Changing an antibody Fv against 7,8-dihydroneopterin aldolase

Our target is bacterial 7,8-dihydroneopterin aldolase: MHYRLKNIEVPAYIGVYESEKGLAQTLLINVDFFFDANKAALSDALEDTIDYSEIEALVRKVCLREHFQLLEKLHQVLIAAIEESFPQISELSVSLEKFPFESGSIILK

Our starting Fv, with its heavy (H:) and light (L:) chains each numbered sequentially, is: VH: QVQLQESGPGLVEPSGTLSLTCAVSGGSSISNYSWTWVRQTPGTGLEWIGEISSSGTTNYNPSLKSRVTISVDKSKNQFSLKLSSVIAADTAAYYCARAKGKYYPIDYWGQGTLVTVSS VL: DIQMTQSPSSLSASVGDRVSITCRASQNVYDEVNWYQQKPGKAPKLLINAASSLQSGVPSRVSGSGSGTDFTLTISSLQSEDFATYYCQQDLMRPFTFGQGTKVEIK

In silico complex, binder last:
Amino acid sequence: MHYRLKNIEVPAYIGVYESEKGLAQTLLINVDFFFDANKAALSDALEDTIDYSEIEALVRKVCLREHFQLLEKLHQVLIAAIEESFPQISELSVSLEKFPFESGSIILK
Amino acid sequence: QVQLQESGPGLVEPSGTLSLTCAVSGGSSISNYSWTWVRQTPGTGLEWIGEISSSGTTNYNPSLKSRVTISVDKSKNQFSLKLSSVIAADTAAYYCARAKGKYYPIDYWGQGTLVTVSS
Amino acid sequence: DIQMTQSPSSLSASVGDRVSITCRASQNVYDEVNWYQQKPGKAPKLLINAASSLQSGVPSRVSGSGSGTDFTLTISSLQSEDFATYYCQQDLMRPFTFGQGTKVEIK
């Protein structure tokens, strides 16, 4: 099955400017993945499925655990962390939306 | 079931180096988990020293960072702690511990070993 | 660093009592608080992760609650094996920090 965690509001330490250090900025994050849910569908057992709340918690920890200068680096670390923690998923895609302007945003897919 | 066993000298002279090893057994490969050192004193309680991830990335408590090294010996399935320039305040029980990954809680602890810094 | 402040530092209670231990974080840690139990001469044991998730083998009389900055560990009916020191810990941001501990003693 294909899963999407859509528009997760996540505080993150991100950016190159000194004024951004120590101050979390809200990102919009989407996480897409494939998980073979056949076993969970047959067993109706929680241990046989993906816990989406654990993915959200992991994303939050990555975004707050350290300050990243670039969205590209944060994206790389997010992909690596999710793949390491959830080896049973595939086709992982993460999008990050940052709001560095008074109006408008930048999206990294 | 994972088993963690600390070893090393129980007495270290001031200004010397505290050196401990944690042997990992019971089916846990050192390469698949995150590994942690924590110490405990009656005065300061529990203090996180640092960690080494499955990828080899280290993170240290800033209060100790200049004196701490955590490393892995994959061939022996062990990880280690070195704390340099020790003082009396470094006298503590030292625990090695495991987490499922670097973003997971510490879930298994060794027995701990007391290290005394005294001349 | 995120400071974790426990209250009380110690308490005296009898078997069968309900006790609550509070933990306050110096900033929002969401639900990323763990609770550990430590008996004399032993390593800490993880009881609860993510504020409220009971670890396997932990009796149901133990529960955790809270989010943001205020967290509570509750033991609904103390048993003799529950007399120990309890620590909260945040693991959202490095360095991971522990509360100073709450000693639960026999009254």

Every structure and every change in binding I describe is computed, and none is measured.

We begin with H:K102Q, H:Y103L and L:R94Y. H:Lys102 hydrogen-bonds through its backbone to the target's Arg65, and L:Arg94 lies against that same arginine. H:Tyr103 sits among Leu58, Lys61, Val62, Arg65 and Ala81, which, like all unprefixed residues, belong to the target. In the prediction, the combination appears inconsequential for binding. The glutamine only grazes the target, the leucine lies toward Glu54 and Ala57, and the new tyrosine makes a backbone hydrogen bond with Arg65. Gains and losses may cancel. The starting design remains the reference, meaning the best design so far, on which each variant is built.

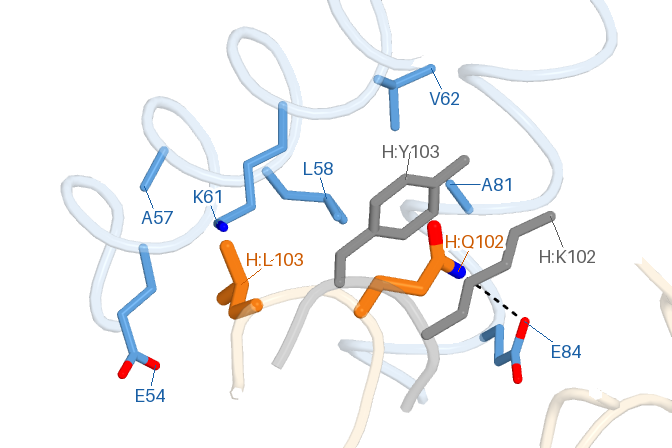
H:Y103L and H:K102Q near Glu54, Leu58, Lys61 and Glu84, with old side chains gray, new ones orange and target residues blue. Only one of the repeated predictions is pictured each time, with dashes for its possible hydrogen bonds; a bond that most other predictions lack is treated as absent in the text.

Consider L:E32P with L:D91F. Both original residues, L:Glu32 and L:Asp91, form salt bridges with Lys61. Relative to the reference, predicted affinity is sharply lowered. No reliable binding position emerges, so I cannot describe new contacts. Stripping the acidic partners from Lys61 is a likely cause, although proline could also distort its loop.

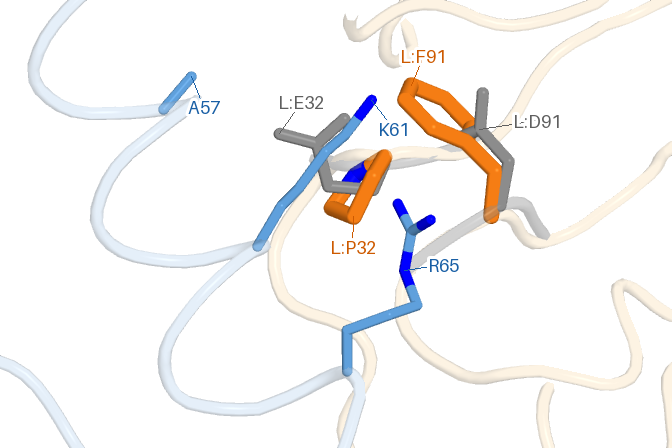
L:D91F and L:E32P, overlaid on the reference pose, with Ala57, Lys61 and Arg65.

Next is H:K102W alone, replacing the CDR-H3 lysine whose contact is a backbone hydrogen bond to Arg65. This variant's affinity is estimated to be close to that of the reference. Tryptophan keeps the bond and finds no packing of its own, which suggests that the side chain has little to do in this arrangement. We keep the lysine.

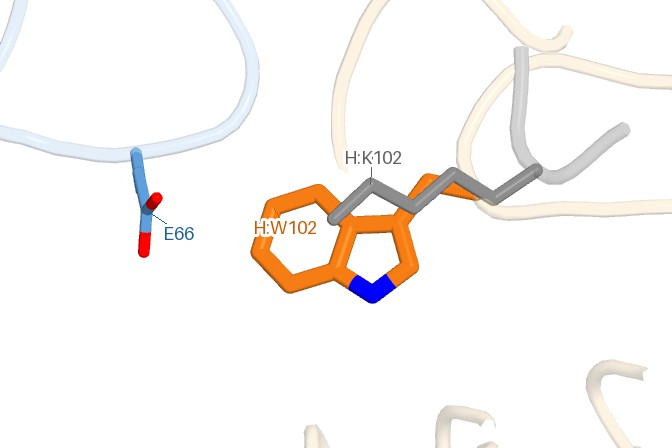
H:K102W, shown with Glu66.

H:Y103Q replaces the tyrosine that lies against Leu58, Val62, Ala81 and the long side chains of Lys61 and Arg65. Once this change is made, binding is expected to decrease greatly relative to the reference. The antibody can no longer be placed with confidence. I infer that a smaller, polar amide is a poor substitute for a ring on this largely hydrophobic patch.

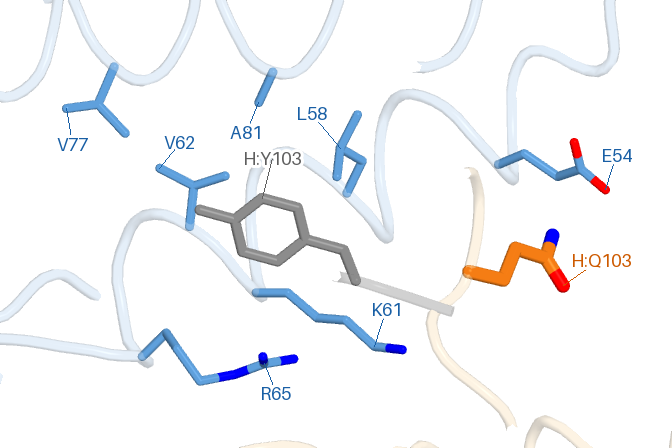
H:Y103Q, overlaid on the reference pose, with Leu58, Lys61, Val62, Arg65 and Ala81.

Now we combine H:Y103F, L:D91E and L:L92Y. The tyrosine covers the hydrophobic patch, the aspartate pairs with Lys61, and the leucine touches Leu64 while its backbone bonds to Arg65. Predicted binding after these changes: much reduced, tentatively. There is no trustworthy complex to inspect. A missing hydroxyl, a longer acid or a bulkier neighbor for Leu64 could each be responsible, and this variant cannot separate them.

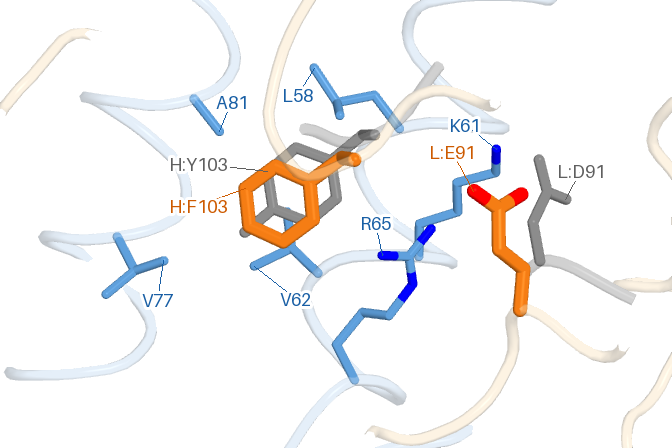
H:Y103F and L:D91E, with Leu58, Lys61, Val62 and Arg65.

In CDR-L1, L:Y30Q replaces a tyrosine resting on Pro11, Arg60 and Leu64. My guess, from the prediction, is that it weakens binding severely. The bound arrangement is again uncertain. Proline and leucine offer a nonpolar surface, which a flat ring probably covers better than a flexible amide does.

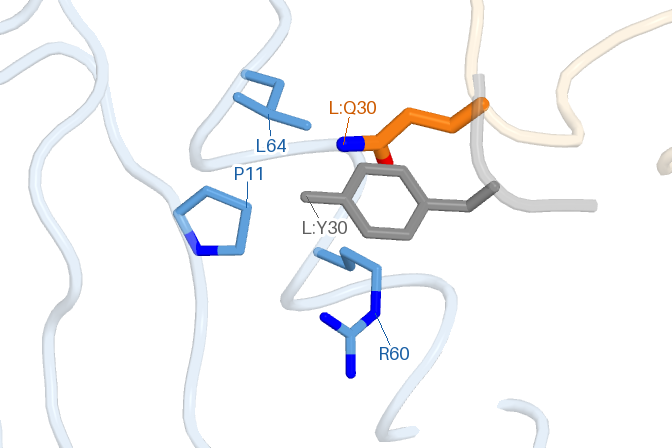
L:Y30Q, with Pro11, Arg60 and Leu64.

Moving to CDR-L3, L:M93R replaces a methionine that touches Tyr13. The change appears beneficial to predicted binding. Arginine keeps the Tyr13 contact, lies along Arg65 and hydrogen-bonds to the backbone of Leu64; elsewhere, H:Tyr104 gains a hydrogen bond to Ser85. The arginine's stem plausibly does the methionine's packing while its tip adds a polar anchor. This variant becomes the reference.

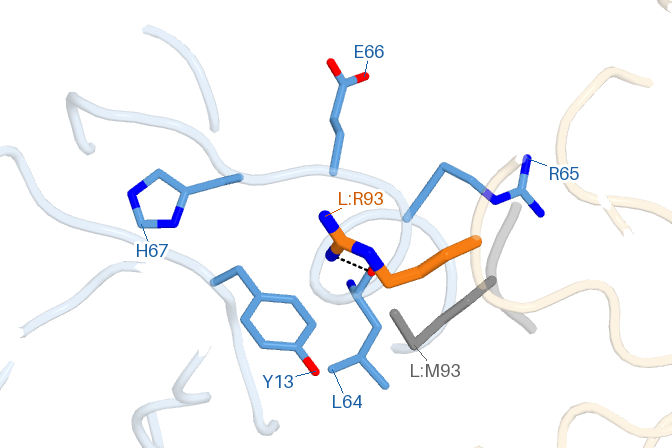
L:M93R, with Tyr13, Leu64, Arg65, Glu66 and His67.

Consider H:Y103R, L:Y30F and L:R94S together. The old residues contact, respectively, the hydrophobic patch, Pro11 and Leu64, and Arg65. Relative to the reference, computed affinity is greatly lowered. The prediction settles on no dependable pose. Losing packing around Arg65 from both chains at once may be too much, but I cannot blame any single change.

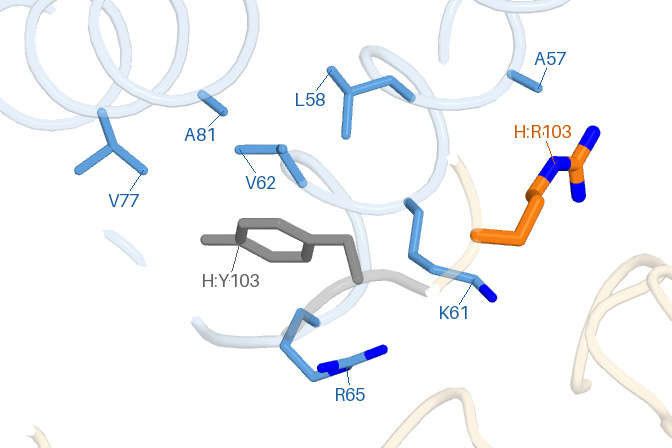
H:Y103R, overlaid on the reference pose, with Leu58, Lys61, Val62, Arg65 and Ala81.

The next variant carries H:Y103K, H:Y104N and L:R93H. It replaces the ring on the patch, the neighboring ring that meets Ser85, and the arginine bonded to the Leu64 backbone. Its affinity is estimated to be far lower than that of the reference. Its contacts cannot be read with confidence, though giving up both rings and the arginine presumably removes much of the complementary surface.

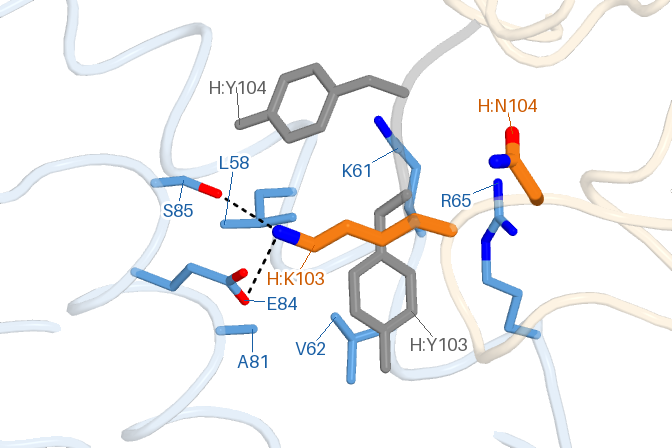
H:Y103K and H:Y104N, with Leu58, Val62, Glu84 and Ser85.

Now take H:Y103R by itself, again replacing the tyrosine on Leu58, Val62 and Ala81. With this variant, binding is expected to decrease relative to the reference. The antibody shifts, and the arginine forms a salt bridge with Glu54 but also comes near the positive Arg60. It leaves the tyrosine's packing unreplaced, and the salt bridge apparently does not repay that loss. The reference stands.

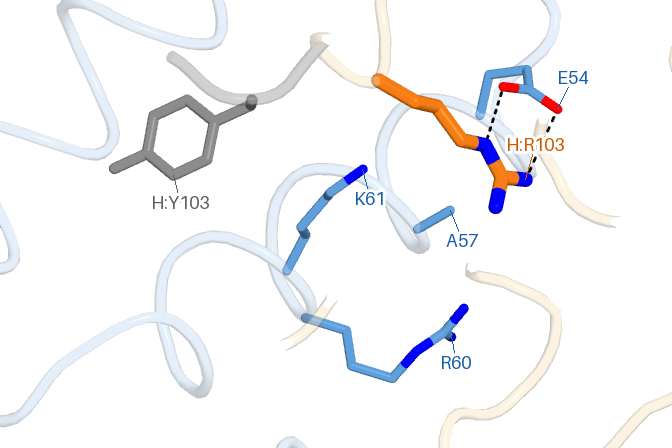
H:Y103R, with the old binder overlaid on the new pose, near Glu54, Ala57, Arg60 and Lys61.

We then pair L:Y30F with L:R93Y. In the reference, L:Tyr30 touches Pro11 and Leu64, while L:Arg93 touches Tyr13 and Arg65 and bonds to the Leu64 backbone. Predicted binding after the pair: about unchanged, tentatively. In a shifted pose, the phenylalanine meets Pro11 and Arg60, and the new tyrosine covers Leu64. So the hydroxyl at L:30 seems dispensable here, and fresh packing may offset the arginine's lost contacts. Neither change is carried forward.

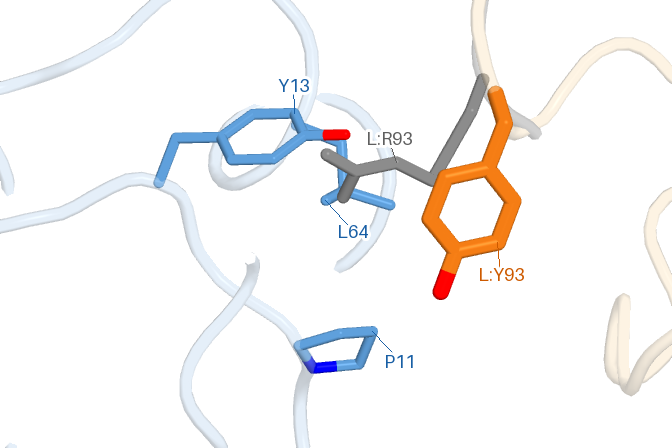
L:R93Y, with the old binder overlaid on the new pose, near Pro11, Tyr13 and Leu64.

L:R93K swaps that same arginine, with its hold on Tyr13, Leu64 and Arg65, for another positive residue. Going by the prediction, my guess is that it weakens binding a great deal. Lysine only brushes Leu64 and Arg65, with neither the hydrogen bond nor the Tyr13 contact. Arginine's value therefore seems to lie in its reach and its flat, hydrogen-bonding head more than in its charge.

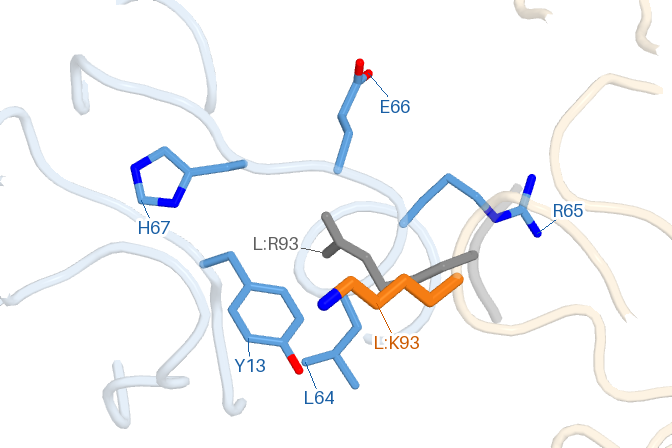
L:R93K, with Tyr13, Leu64, Arg65, Glu66 and His67.

H:Y103E puts an acid in place of the tyrosine lying between the hydrophobic residues and Arg65. It appears strongly detrimental to predicted binding. Glutamate still touches Leu58 and Val62 and even forms a salt bridge with Arg65, but packing against Lys61 and Ala81 disappears, as does the contact of L:Tyr30 with Pro11. Burying a charge beside nonpolar side chains probably costs more than the ion pair returns.

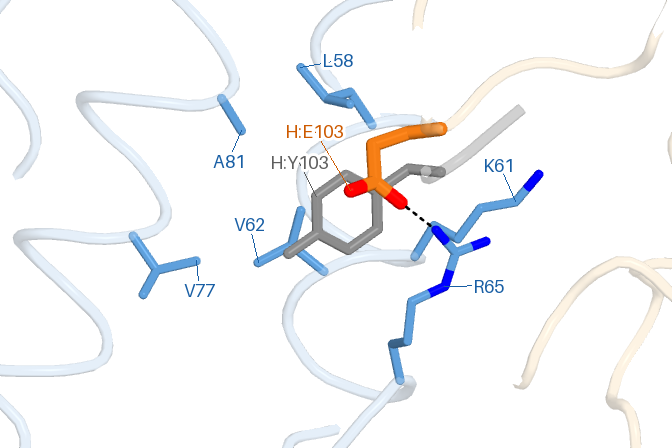
H:Y103E, with Leu58, Lys61, Val62, Arg65 and Ala81.

Consider H:K102W and H:Y103R together. In the reference, the lysine offers its backbone to Arg65 and the tyrosine occupies the patch. Relative to that reference, predicted affinity is raised. The pose shifts, and tryptophan takes over the patch, contacting Leu58, Val62, Arg65, Val77 and Ala81, with a backbone hydrogen bond to Lys61. Arginine pairs with Glu54 and reaches Ser85 and Phe86. Recall that the tryptophan alone, in the starting design, makes little difference, and the arginine alone is unfavorable. The likely explanation is that arginine vacates a site which tryptophan then fills. Both changes enter the reference.

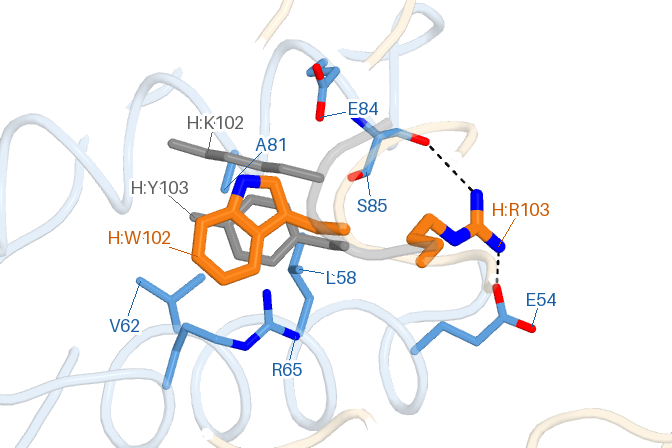
H:Y103R and H:K102W, with the old binder overlaid on the new pose, near Glu54, Leu58, Val62, Ala81 and Ser85.

We return to L:R94Y, this time alone. L:Arg94 now has a salt bridge with Glu66 and a backbone-to-backbone hydrogen bond with Arg65, but it also presses its positive charge close to Arg65. The variant's affinity is estimated to be higher than that of the reference. Tyrosine preserves the backbone bond and lies against both Arg65 and Glu66. Relief of repulsion, with packing retained, seems to outweigh the lost salt bridge. We carry L:Tyr94 forward.

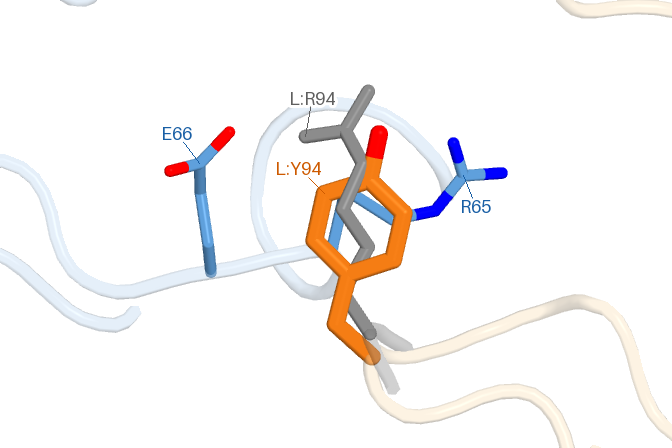
L:R94Y, with Arg65 and Glu66.

H:T57D, H:P105G and L:S53K all change residues that have no consistent contact with the target. Once they are made, binding is expected to increase relative to the reference. H:Asp57 in CDR-H2 forms a salt bridge with Lys73, and L:Lys53 in CDR-L2 pairs with Glu54. The glycine makes no steady contact but may let CDR-H3 adjust, since H:Arg103 trades Ser85 and Phe86 for Ala57 and Leu58. Matching charges at the rim is a plausible reason, though no change is tested separately. All three join the reference.

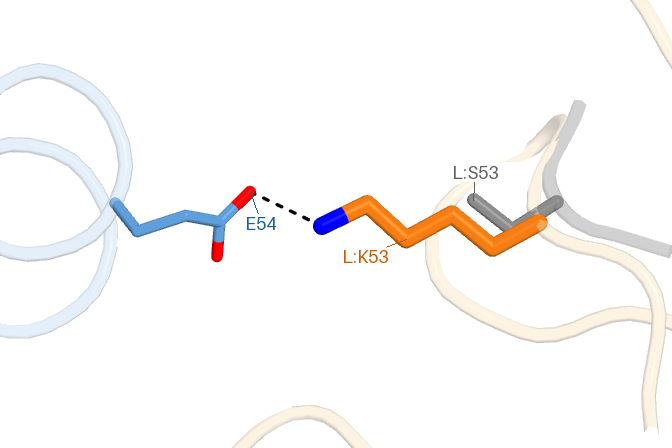
L:S53K, shown with Glu54.

Now take H:G101A, L:L92F and L:Y94I. The glycine has no steady contact, the leucine touches Lys61 and Leu64 and bonds through its backbone to Arg65, and the tyrosine lies on Arg65 and Glu66. Predicted binding after these changes: greatly reduced, tentatively. Phenylalanine retains only Leu64, isoleucine loses Glu66, and alanine scarcely reaches Glu84. L:Tyr30 also comes off Leu64. I suspect a poorer fit of CDR-L3, although the alanine could also strain CDR-H3. These changes are dropped.

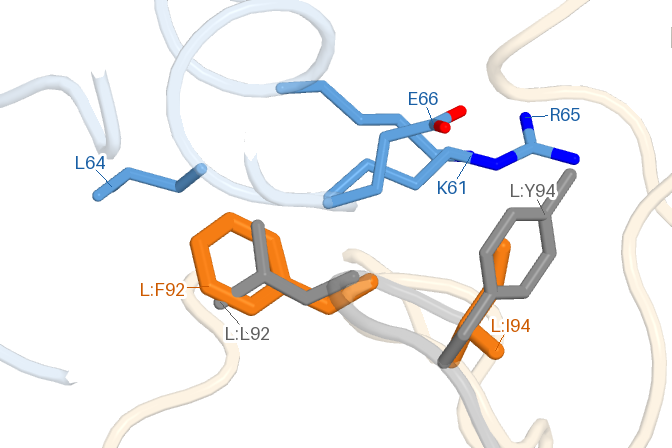
L:L92F and L:Y94I, with Lys61, Leu64, Arg65 and Glu66.

The best design overall therefore carries H:T57D, H:K102W, H:Y103R, H:P105G, L:S53K, L:M93R and L:R94Y. It is predicted to bind far better than the starting Fv, and its interface is modelled with confidence.

Its sequence is: VH: QVQLQESGPGLVEPSGTLSLTCAVSGGSSISNYSWTWVRQTPGTGLEWIGEISSSGDTNYNPSLKSRVTISVDKSKNQFSLKLSSVIAADTAAYYCARAKGWRYGIDYWGQGTLVTVSS VL: DIQMTQSPSSLSASVGDRVSITCRASQNVYDEVNWYQQKPGKAPKLLINAASKLQSGVPSRVSGSGSGTDFTLTISSLQSEDFATYYCQQDLRYPFTFGQGTKVEIK

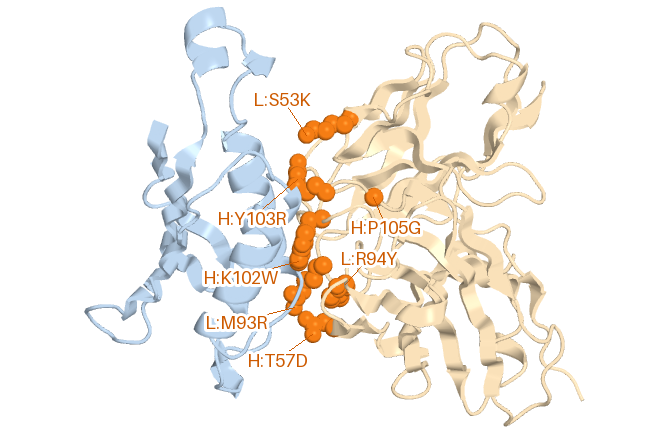
The whole final complex, with the target pale blue, the binder pale orange and the side chains that differ from the start as orange spheres.

So what does this target want from a binder? The predictions favor a large aromatic side chain on the helical patch around Leu58, Val62, Val77 and Ala81, best supplied here by H:Trp102 with H:Arg103 beside it. They favor keeping the acids L:Glu32 and L:Asp91 at Lys61, and a ring at L:30 and leucine at L:92 near Leu64. Around Arg65 they favor backbone hydrogen bonds and the uncharged rings of L:Tyr94 and L:Phe96, with L:Arg93 reaching Tyr13 and the Leu64 backbone. At the rim, on evidence from combined changes, they favor positive residues facing Glu54 and an acid facing Lys73.

The same predictions argue against putting a polar or charged residue in place of the ring on the patch unless another ring takes over. They also argue against glutamine at L:30, against removing the acidic partners of Lys61, and against treating lysine as a stand-in for arginine at L:93.